The binder covered a mixed surface of short helices and loops on a SET domain-containing protein from Cyanophyceae, where aromatic and aliphatic side chains lay among several lysines. Every structure, outcome and statement about binding below was computed, and none was measured.

Target sequence: MIEVKKILNKGRGIIATQDIPKGTLLEVAPVEIFPFEQKQSISETEVFKYYFVQLSEYGKSKDVKRYLIFGLASLCNHEKKPNARVEWIENEIGLWSHLIALKDINKGEEVTLFYTNIDEYINADKFV

Starting sequence of the 84-residue minibinder: MVEFAREKYKNAKTKEDRKMAFRAIFAALIEIYIRNDGDLDEDEMVKILKEKFPNLSEKDEKFLLKQIKKFYKSLDNGNIKLPQ

A model of the two together, with the target as the first chain:
């Protein structure tokens, strides 16, 4: 349903190989968790380009974990109006990522995610 | 996520608690934005903030409105982002 392609002026991206209905499970991939103490080491390598965070962790801890998806989801580019998202599913084997279509995706269309850094907007020095 | 963020804000006693509450509030707003396929403009997000978090102090609401404005100004900038 999806494949890696070179996208002009964007490097690699993920392209739909067929029409994909909203709600389709595009990929199930294993995930590795990097604990907080490895954050600086990760940022000093090319891996920093590919890790994920979970939005739900931002209100629970200052030290959000970093997740590496061993799958095509890691190569998806950003769009402000994305057509896909990642769900995190744990079972007895371990943590898995589910890449899911948010809406209908046409054949040849790029599969995209929304990227953001919440700490860019929330700064302790700006609270009174 | 909204209920969790409301509880964090209600129970915030320190500056650190308030920062964590704001992180929770903003994460909840971004989740709403994503689940609505990014099809929410700034005015709609402002309305959602007021509806979902009616107990914000005037000062805290004003701060968060500034951050919402900053978020919408940066939407087309794909340079520096963490994956969701």
């Amino acid at each position: 349903m999806i494949e890696v392609k070179k996208i002009l002026n964007k490097g690699r991206g993920i392209i739909a190989t067929q029409d994909i209905p909203k709600g389709t499970l595009l990929e199930v991939a294993p995930v590795e968790i990097f604990p907080f103490e490895q954050k600086q080491s990760i940022s000093e390598t090319e891996v920093f380009k590919y890790y994920f965070v979970q939005l739900s962790e931002y209100g629970k801890s200052k030290d959000v974990k970093r997740y590496l998806i061993f799958g095509l989801a890691s190569l998806c580019n950003h769009e402000k109006k994305p057509n896909a998202r990642v769900e995190w599913i744990e079972n007895e084997i371990g943590l898995w990522s589910h890449l899911i279509a948010l809406k209908d995706i046409n054949k040849g269309e790029e599969v995209t995610l929304f990227y953001t850094n919440i700490d860019e907007y929330i700064n302790a020095d700006k609270f009174v | 996520m909204v209920e969790f963020a409301r509880e964090k804000y209600k129970n915030a006693k320190t500056k650190e608690d308030r920062k964590m509450a704001f992180r929770a509030i903003f994460a909840a707003l971004i989740e709403i934005y994503i689940r609505n396929d990014g099809d929410l403009d700034e005015d709609e997000m402002v309305k959602i903030l007021k509806e979902k978090f009616p107990n914000l102090s005037e000062k805290d609401e004003k701060f968060l409105l500034k951050q919402i404005k900053k978020f919408y100004k940066s939407l087309d900038n794909g340079n520096i982002k963490l994956p969701q």

Each round made one substitution in the current lead, the best design up to that point, and was compared with it. Only substitutions that ranked better were carried forward.

## Round 1: F22L

Phe22, in binder helix 2, rested against target Ile122 and Phe127. With leucine there, the design ranked about the same. Leu22 retained only the Phe127 contact, suggesting that a smaller hydrophobic side chain was sufficient.

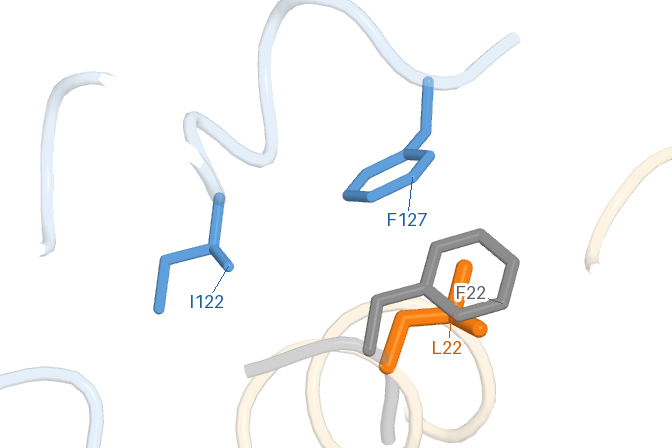
F22L beside target Ile122 and Phe127, with the old side chain in gray, the new one in orange and target residues in blue. These views use one predicted model apiece and draw its polar contacts as dashes; some don't hold up in repeat predictions, and the text doesn't count them.

## Round 2: K59E

This substitution reversed the charge of Lys59, a helix 4 residue with no consistent target contact. It was expected neither to help nor to hurt. Glu59 only grazed target Val128, so the position was probably too peripheral for its charge to matter.

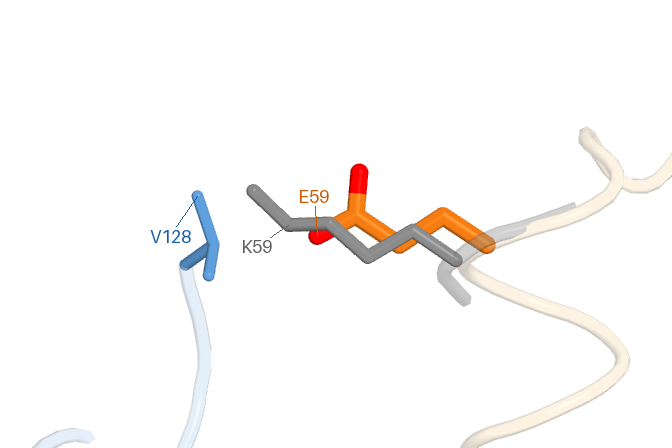
K59E near target Val128.

## Round 3: I30K

Lysine replaced Ile30 of helix 2, which sat among target Leu55, Phe114, Thr116 and Ile118. The variant ranked worse. It could not be placed reliably on the target, but a likely cause was the cost of burying a charge in a largely hydrophobic patch.

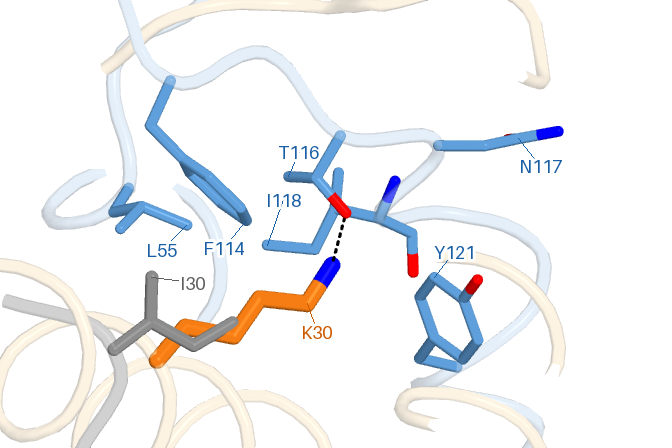
I30K with target Leu55, Phe114, Thr116 and Ile118.

## Round 4: M1S

The binder's N-terminal Met1 lay against target Leu55 and Ser56. Changing it to serine was expected to hurt. The resulting complex was too uncertain to assign contacts, although a short polar side chain would plausibly cover Leu55 less well than methionine.

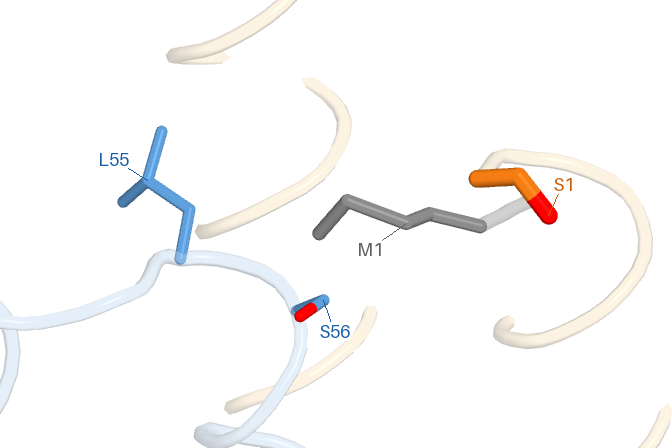
M1S next to target Leu55 and Ser56.

## Round 5: A27E

Ala27 in helix 2 made only glancing contact with target Leu55, Tyr58 and Ile118. Glutamate in its place ranked worse and gave no dependable binding geometry. The space between these hydrophobic residues may have been unable to accommodate a larger, charged group.

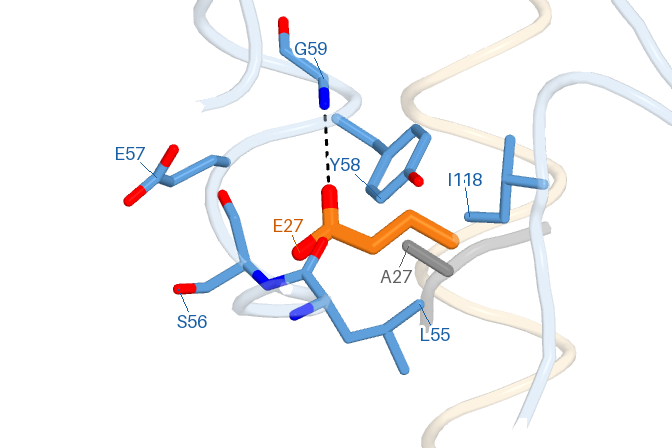
A27E among target Leu55, Glu57, Tyr58 and Ile118.

## Round 6: E16S

Serine replaced Glu16, a helix 2 residue that formed a salt bridge with target Lys62. The ranking was essentially unchanged. Ser16 scarcely reached the lysine, implying that the bridge added little, as is common for ion pairs exposed to water.

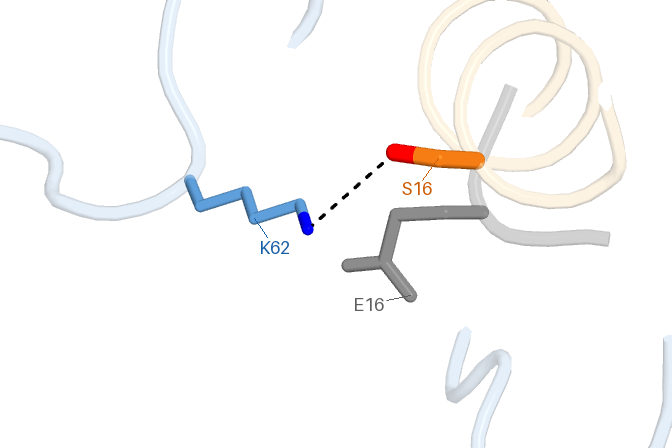
E16S and target Lys62.

## Round 7: Q67A

Gln67 of helix 4, which leaned on target Tyr121, was shortened to alanine. This design ranked level with the current lead, still the starting sequence. Ala67 maintained the contact, so the glutamine amide appeared dispensable.

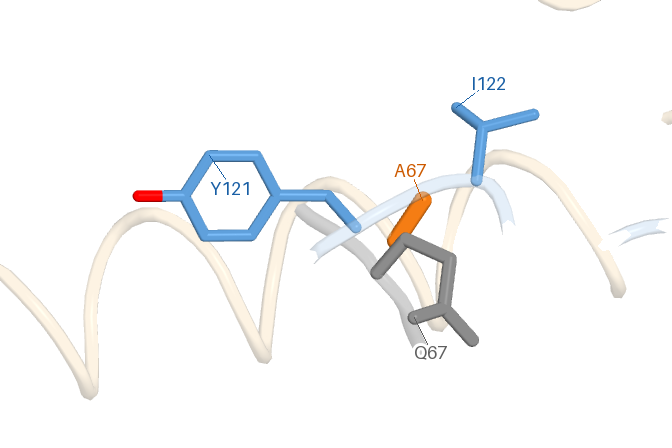
Q67A beside target Tyr121 and Ile122.

## Round 8: P83I

In the binder's C-terminal loop, Pro83 touched target Phe52 and Tyr115. The isoleucine variant ranked better and became the current lead.

Ile83 contacted target Phe52, Tyr67, Val86 and Trp88, and formed backbone hydrogen bonds with target Val53 and Leu55. Nearby, binder Ile80 gained a backbone hydrogen bond with target Thr116, although some helix contacts were lost. Unlike proline, isoleucine has a backbone NH to donate and favors extended conformations, which may have let the tail settle along the target.

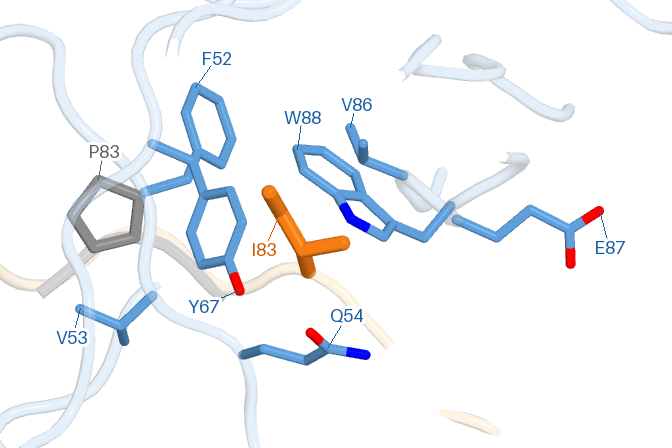
P83I with target Phe52, Val53, Tyr67, Val86 and Trp88, the previous binder overlaid on the new pose.

## Round 9: F22L

F22L was tested again in the P83I background, where Phe22 rested on target Phe127. Once more, the ranking hardly moved. Leu22 preserved that contact, supporting the inference that this helix 2 position did not require an aromatic ring.

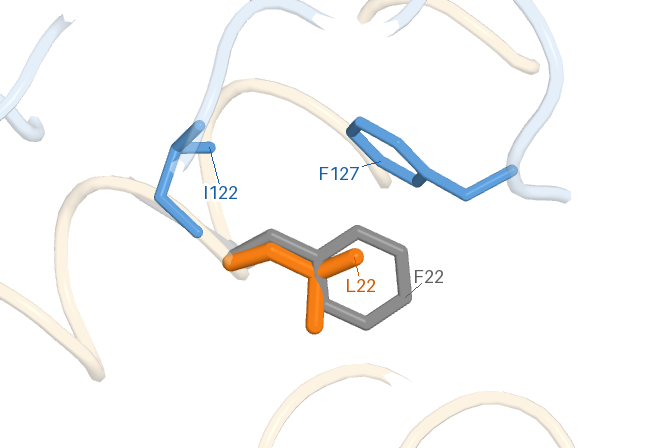
F22L alongside target Ile122 and Phe127.

## Round 10: R23D

Arg23 in helix 2 donated hydrogen bonds to the backbone of target Tyr58 and Ser61, and lay against Tyr58 and Ile122. Replacing it with aspartate was expected to make little difference. Asp23 lost the hydrogen bonds but still touched Tyr58 and Ile122, suggesting that those bonds were not essential.

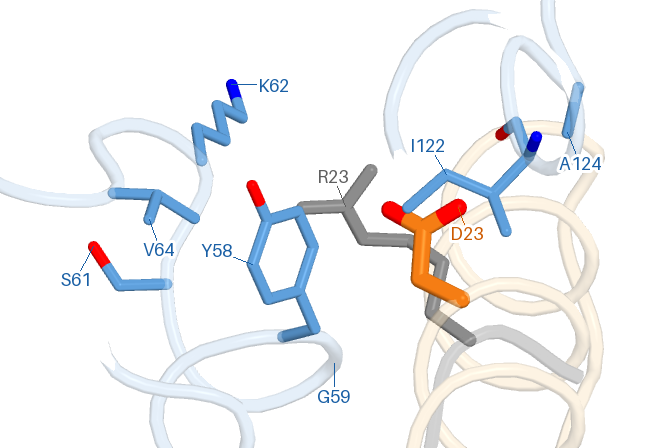
R23D near target Tyr58, Ser61, Lys62 and Ile122.

## Round 11: F71N

Asparagine replaced Phe71, which reached from helix 4 to target Phe114 and Tyr121. The two designs ranked similarly. Asn71 kept only Tyr121, while binder Ser74 and Asn79 gained hydrogen bonds to target Tyr121 and Thr116, respectively. These may have offset the lost aromatic packing.

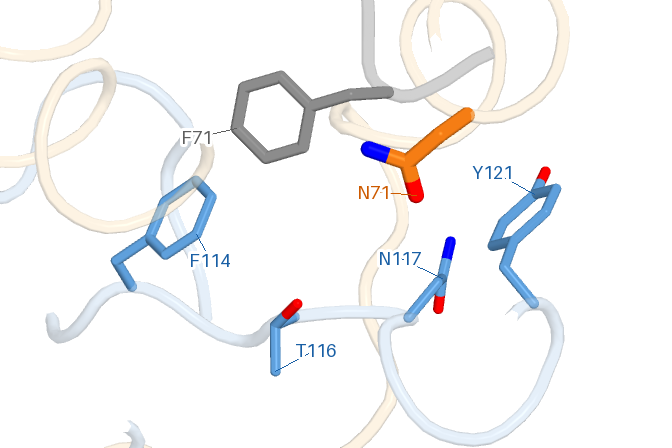
F71N with target Phe114, Thr116 and Tyr121.

## Round 12: K81L

Lys81 in the binder's tail contacted target Tyr50, Phe52 and Tyr115, with hydrogen bonds to target Val53, Ser74 and Tyr115. Leucine here left the ranking about where it was. Leu81 lay against target His78 and Tyr115 without those bonds. The contacts did not explain why such losses were tolerated.

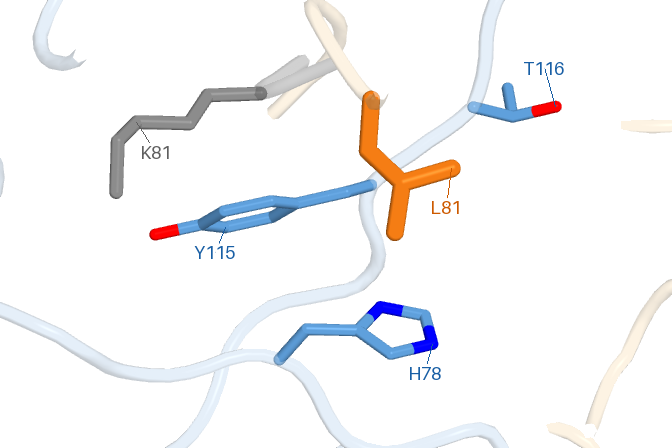
K81L beside target His78, Tyr115 and Thr116, with the earlier binder superposed on the new pose.

## Round 13: K19F

Lys19 of helix 2 touched target Ala124 and Val128 and formed a salt bridge with target Asp125. Substituting phenylalanine was expected to help, and K19F/P83I became the current lead.

The ring contacted target Lys62, Ile122, Asn123, Ala124 and Phe127, and binder Met20 also reached Lys62. Covering the nonpolar surface around Ile122 and Phe127 probably outweighed the loss of the ion pair.

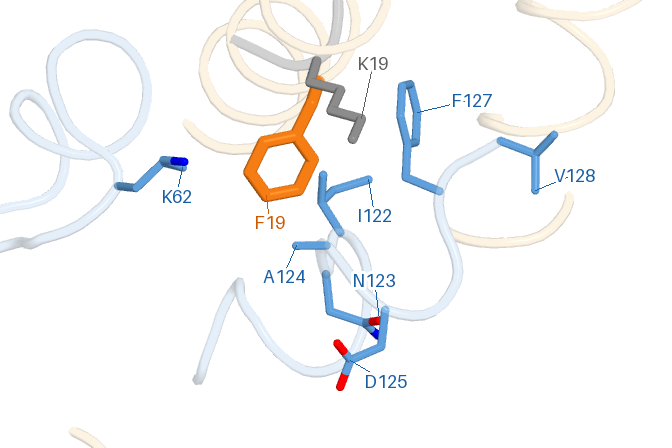
K19F among target Lys62, Ile122, Ala124, Asp125 and Phe127.

## Round 14: L82E

Glutamate replaced Leu82, a tail residue lying against target Leu55 and Thr116. The design ranked worse. Glu82 found no stable partner, and binder Ile80 lost both its contact with target Val53 and its backbone hydrogen bond with target Thr116. The carboxylate's preference for water may have drawn the tail away.

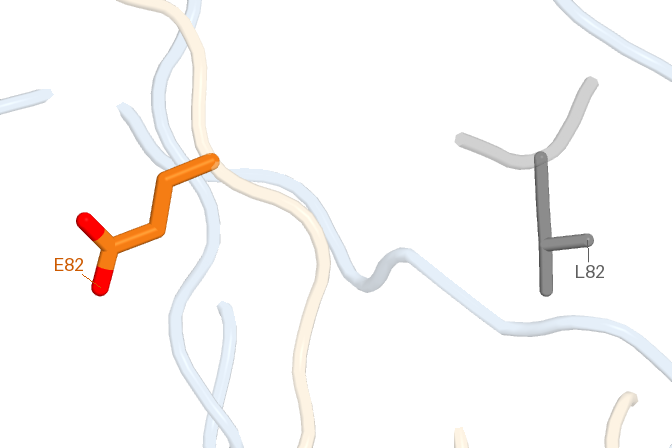
L82E with the previous binder overlaid on the new pose and no target residue near enough to be drawn.

## Round 15: K70F

From helix 4, Lys70 hydrogen-bonded to the backbone of target Glu120, touched Tyr121 and approached the like-charged target Lys126. Phenylalanine ranked no better and no worse. Phe70 rested on Glu120 and Tyr121, and the added packing and relief of repulsion possibly balanced the missing hydrogen bond.

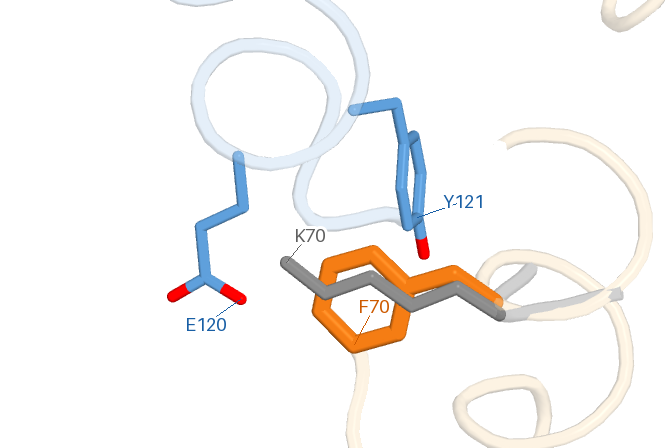
K70F next to target Glu120 and Tyr121.

## Round 16: D37A

Asp37, in the loop after binder helix 2, contacted target Lys103. With alanine there the design ranked better, making K19F/D37A/P83I the current lead.

Ala37 touched target Leu102 as well as Lys103. A methyl group may have suited the leucine and the lysine's aliphatic stem better than a carboxylate that formed no salt bridge. Binder Ile80 also lost its contacts with target Val53, Thr116 and Asn117, so the structural change was not purely local.

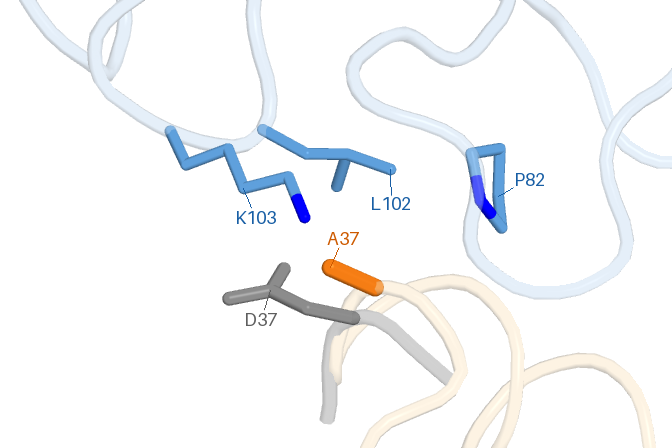
D37A near target Pro82, Leu102 and Lys103.

## Round 17: M20Q

Met20 of helix 2 ran along the target from Gly59 to Lys62. Exchanging it for glutamine was expected to be roughly neutral. Gln20 touched only Gly59, and the salt bridge between binder Glu16 and target Lys62 disappeared. As in round 6, contacts with this lysine seemed to contribute little.

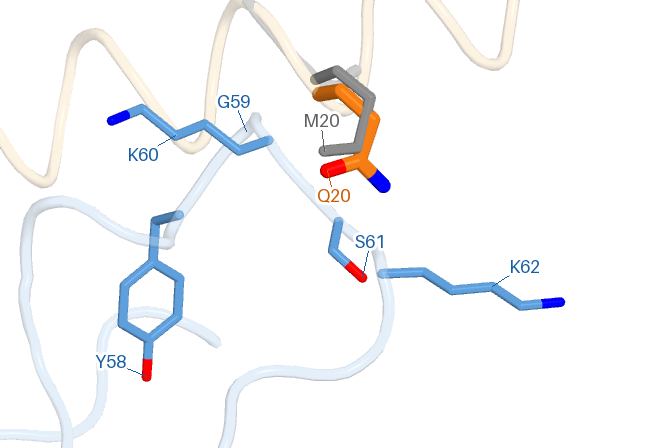
M20Q along target Tyr58 to Lys62.

## Round 18: L82Y

In the current lead, the tail's Leu82 now only brushed target Phe48, Tyr51 and Tyr115. A tyrosine at this position ranked about equally. Tyr82 settled against target Tyr51. Taken with round 14, this suggested that the site accepted large uncharged side chains more readily than an acidic one.

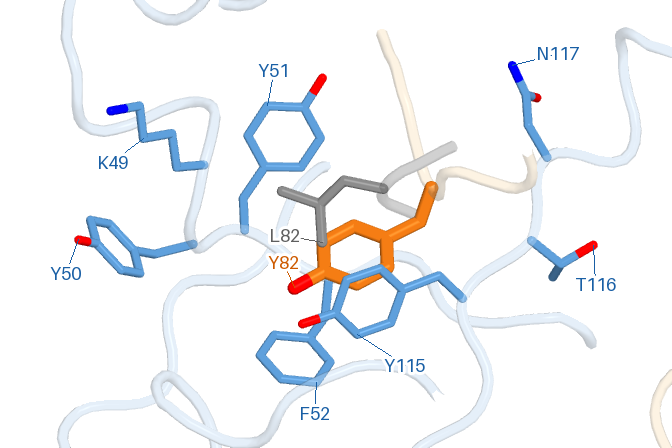
L82Y with target Tyr51, Phe52 and Tyr115.

## Round 19: G38R

Arginine replaced Gly38, which lay in the loop after helix 2, just within reach of target Lys80, Lys81 and Pro82. The variant ranked far worse, and its position on the target was uncertain. A bulky cation may have been repelled by the lysines, or the loop may have needed backbone angles that glycine adopts most easily.

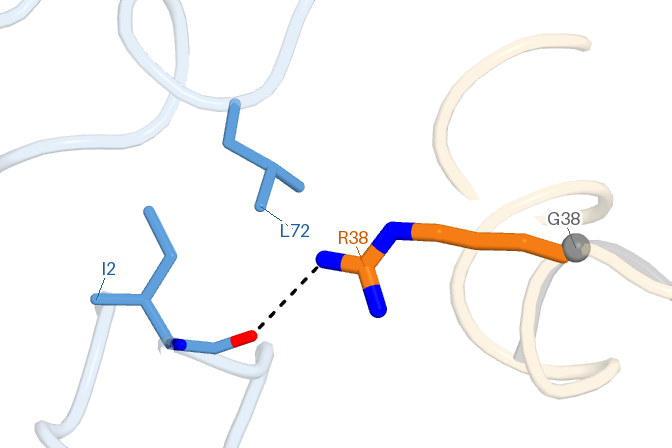
G38R with target Ile2 and Leu72, the earlier binder superposed on the new pose.

## The resulting design and the target's preferences

The best design overall was K19F/D37A/P83I, which ranked far better than the start and had a confidently predicted interface.

Its sequence: MVEFAREKYKNAKTKEDRFMAFRAIFAALIEIYIRNAGDLDEDEMVKILKEKFPNLSEKDEKFLLKQIKKFYKSLDNGNIKLIQ

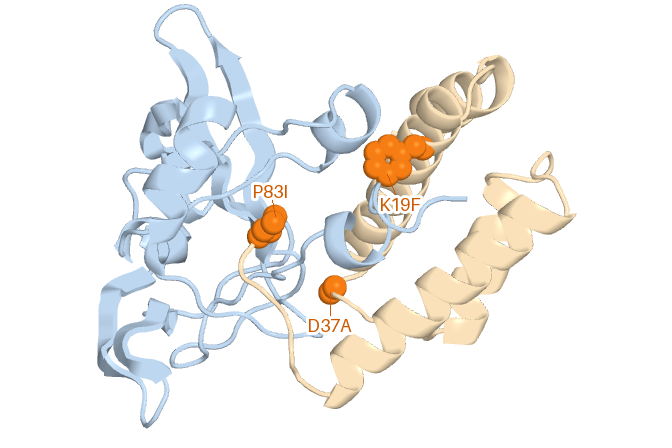
The whole final complex, with the target pale blue, the binder pale orange and the side chains of K19F/D37A/P83I as orange spheres.

The predictions favored a hydrophobic face on binder helix 2, with Ile30 against target Leu55 and Ile118, a small Ala27 beside it, and Phe19 over target Ile122 and Phe127. Either phenylalanine or leucine served at position 22. Binder Phe26, Tyr33, Ile34 and Leu75 also lined the interface but were never varied.

Outside the helices, the predictions favored Met1 over serine, alanine over aspartate at 37, glycine at 38, leucine or tyrosine at 82, and isoleucine over proline at 83. The tail's contacts shifted between models, and those first seen for Ile83 did not persist in the final complex, so the structural basis of that preference remained uncertain.

Binder positions 16, 20, 23, 59, 67, 70, 71 and 81 each tolerated the one substitution tried, even when it removed a salt bridge or hydrogen bond. The predictions argued against a short polar residue at position 1, lysine at 30, glutamate at 27 or 82 and, most strongly, arginine in place of Gly38.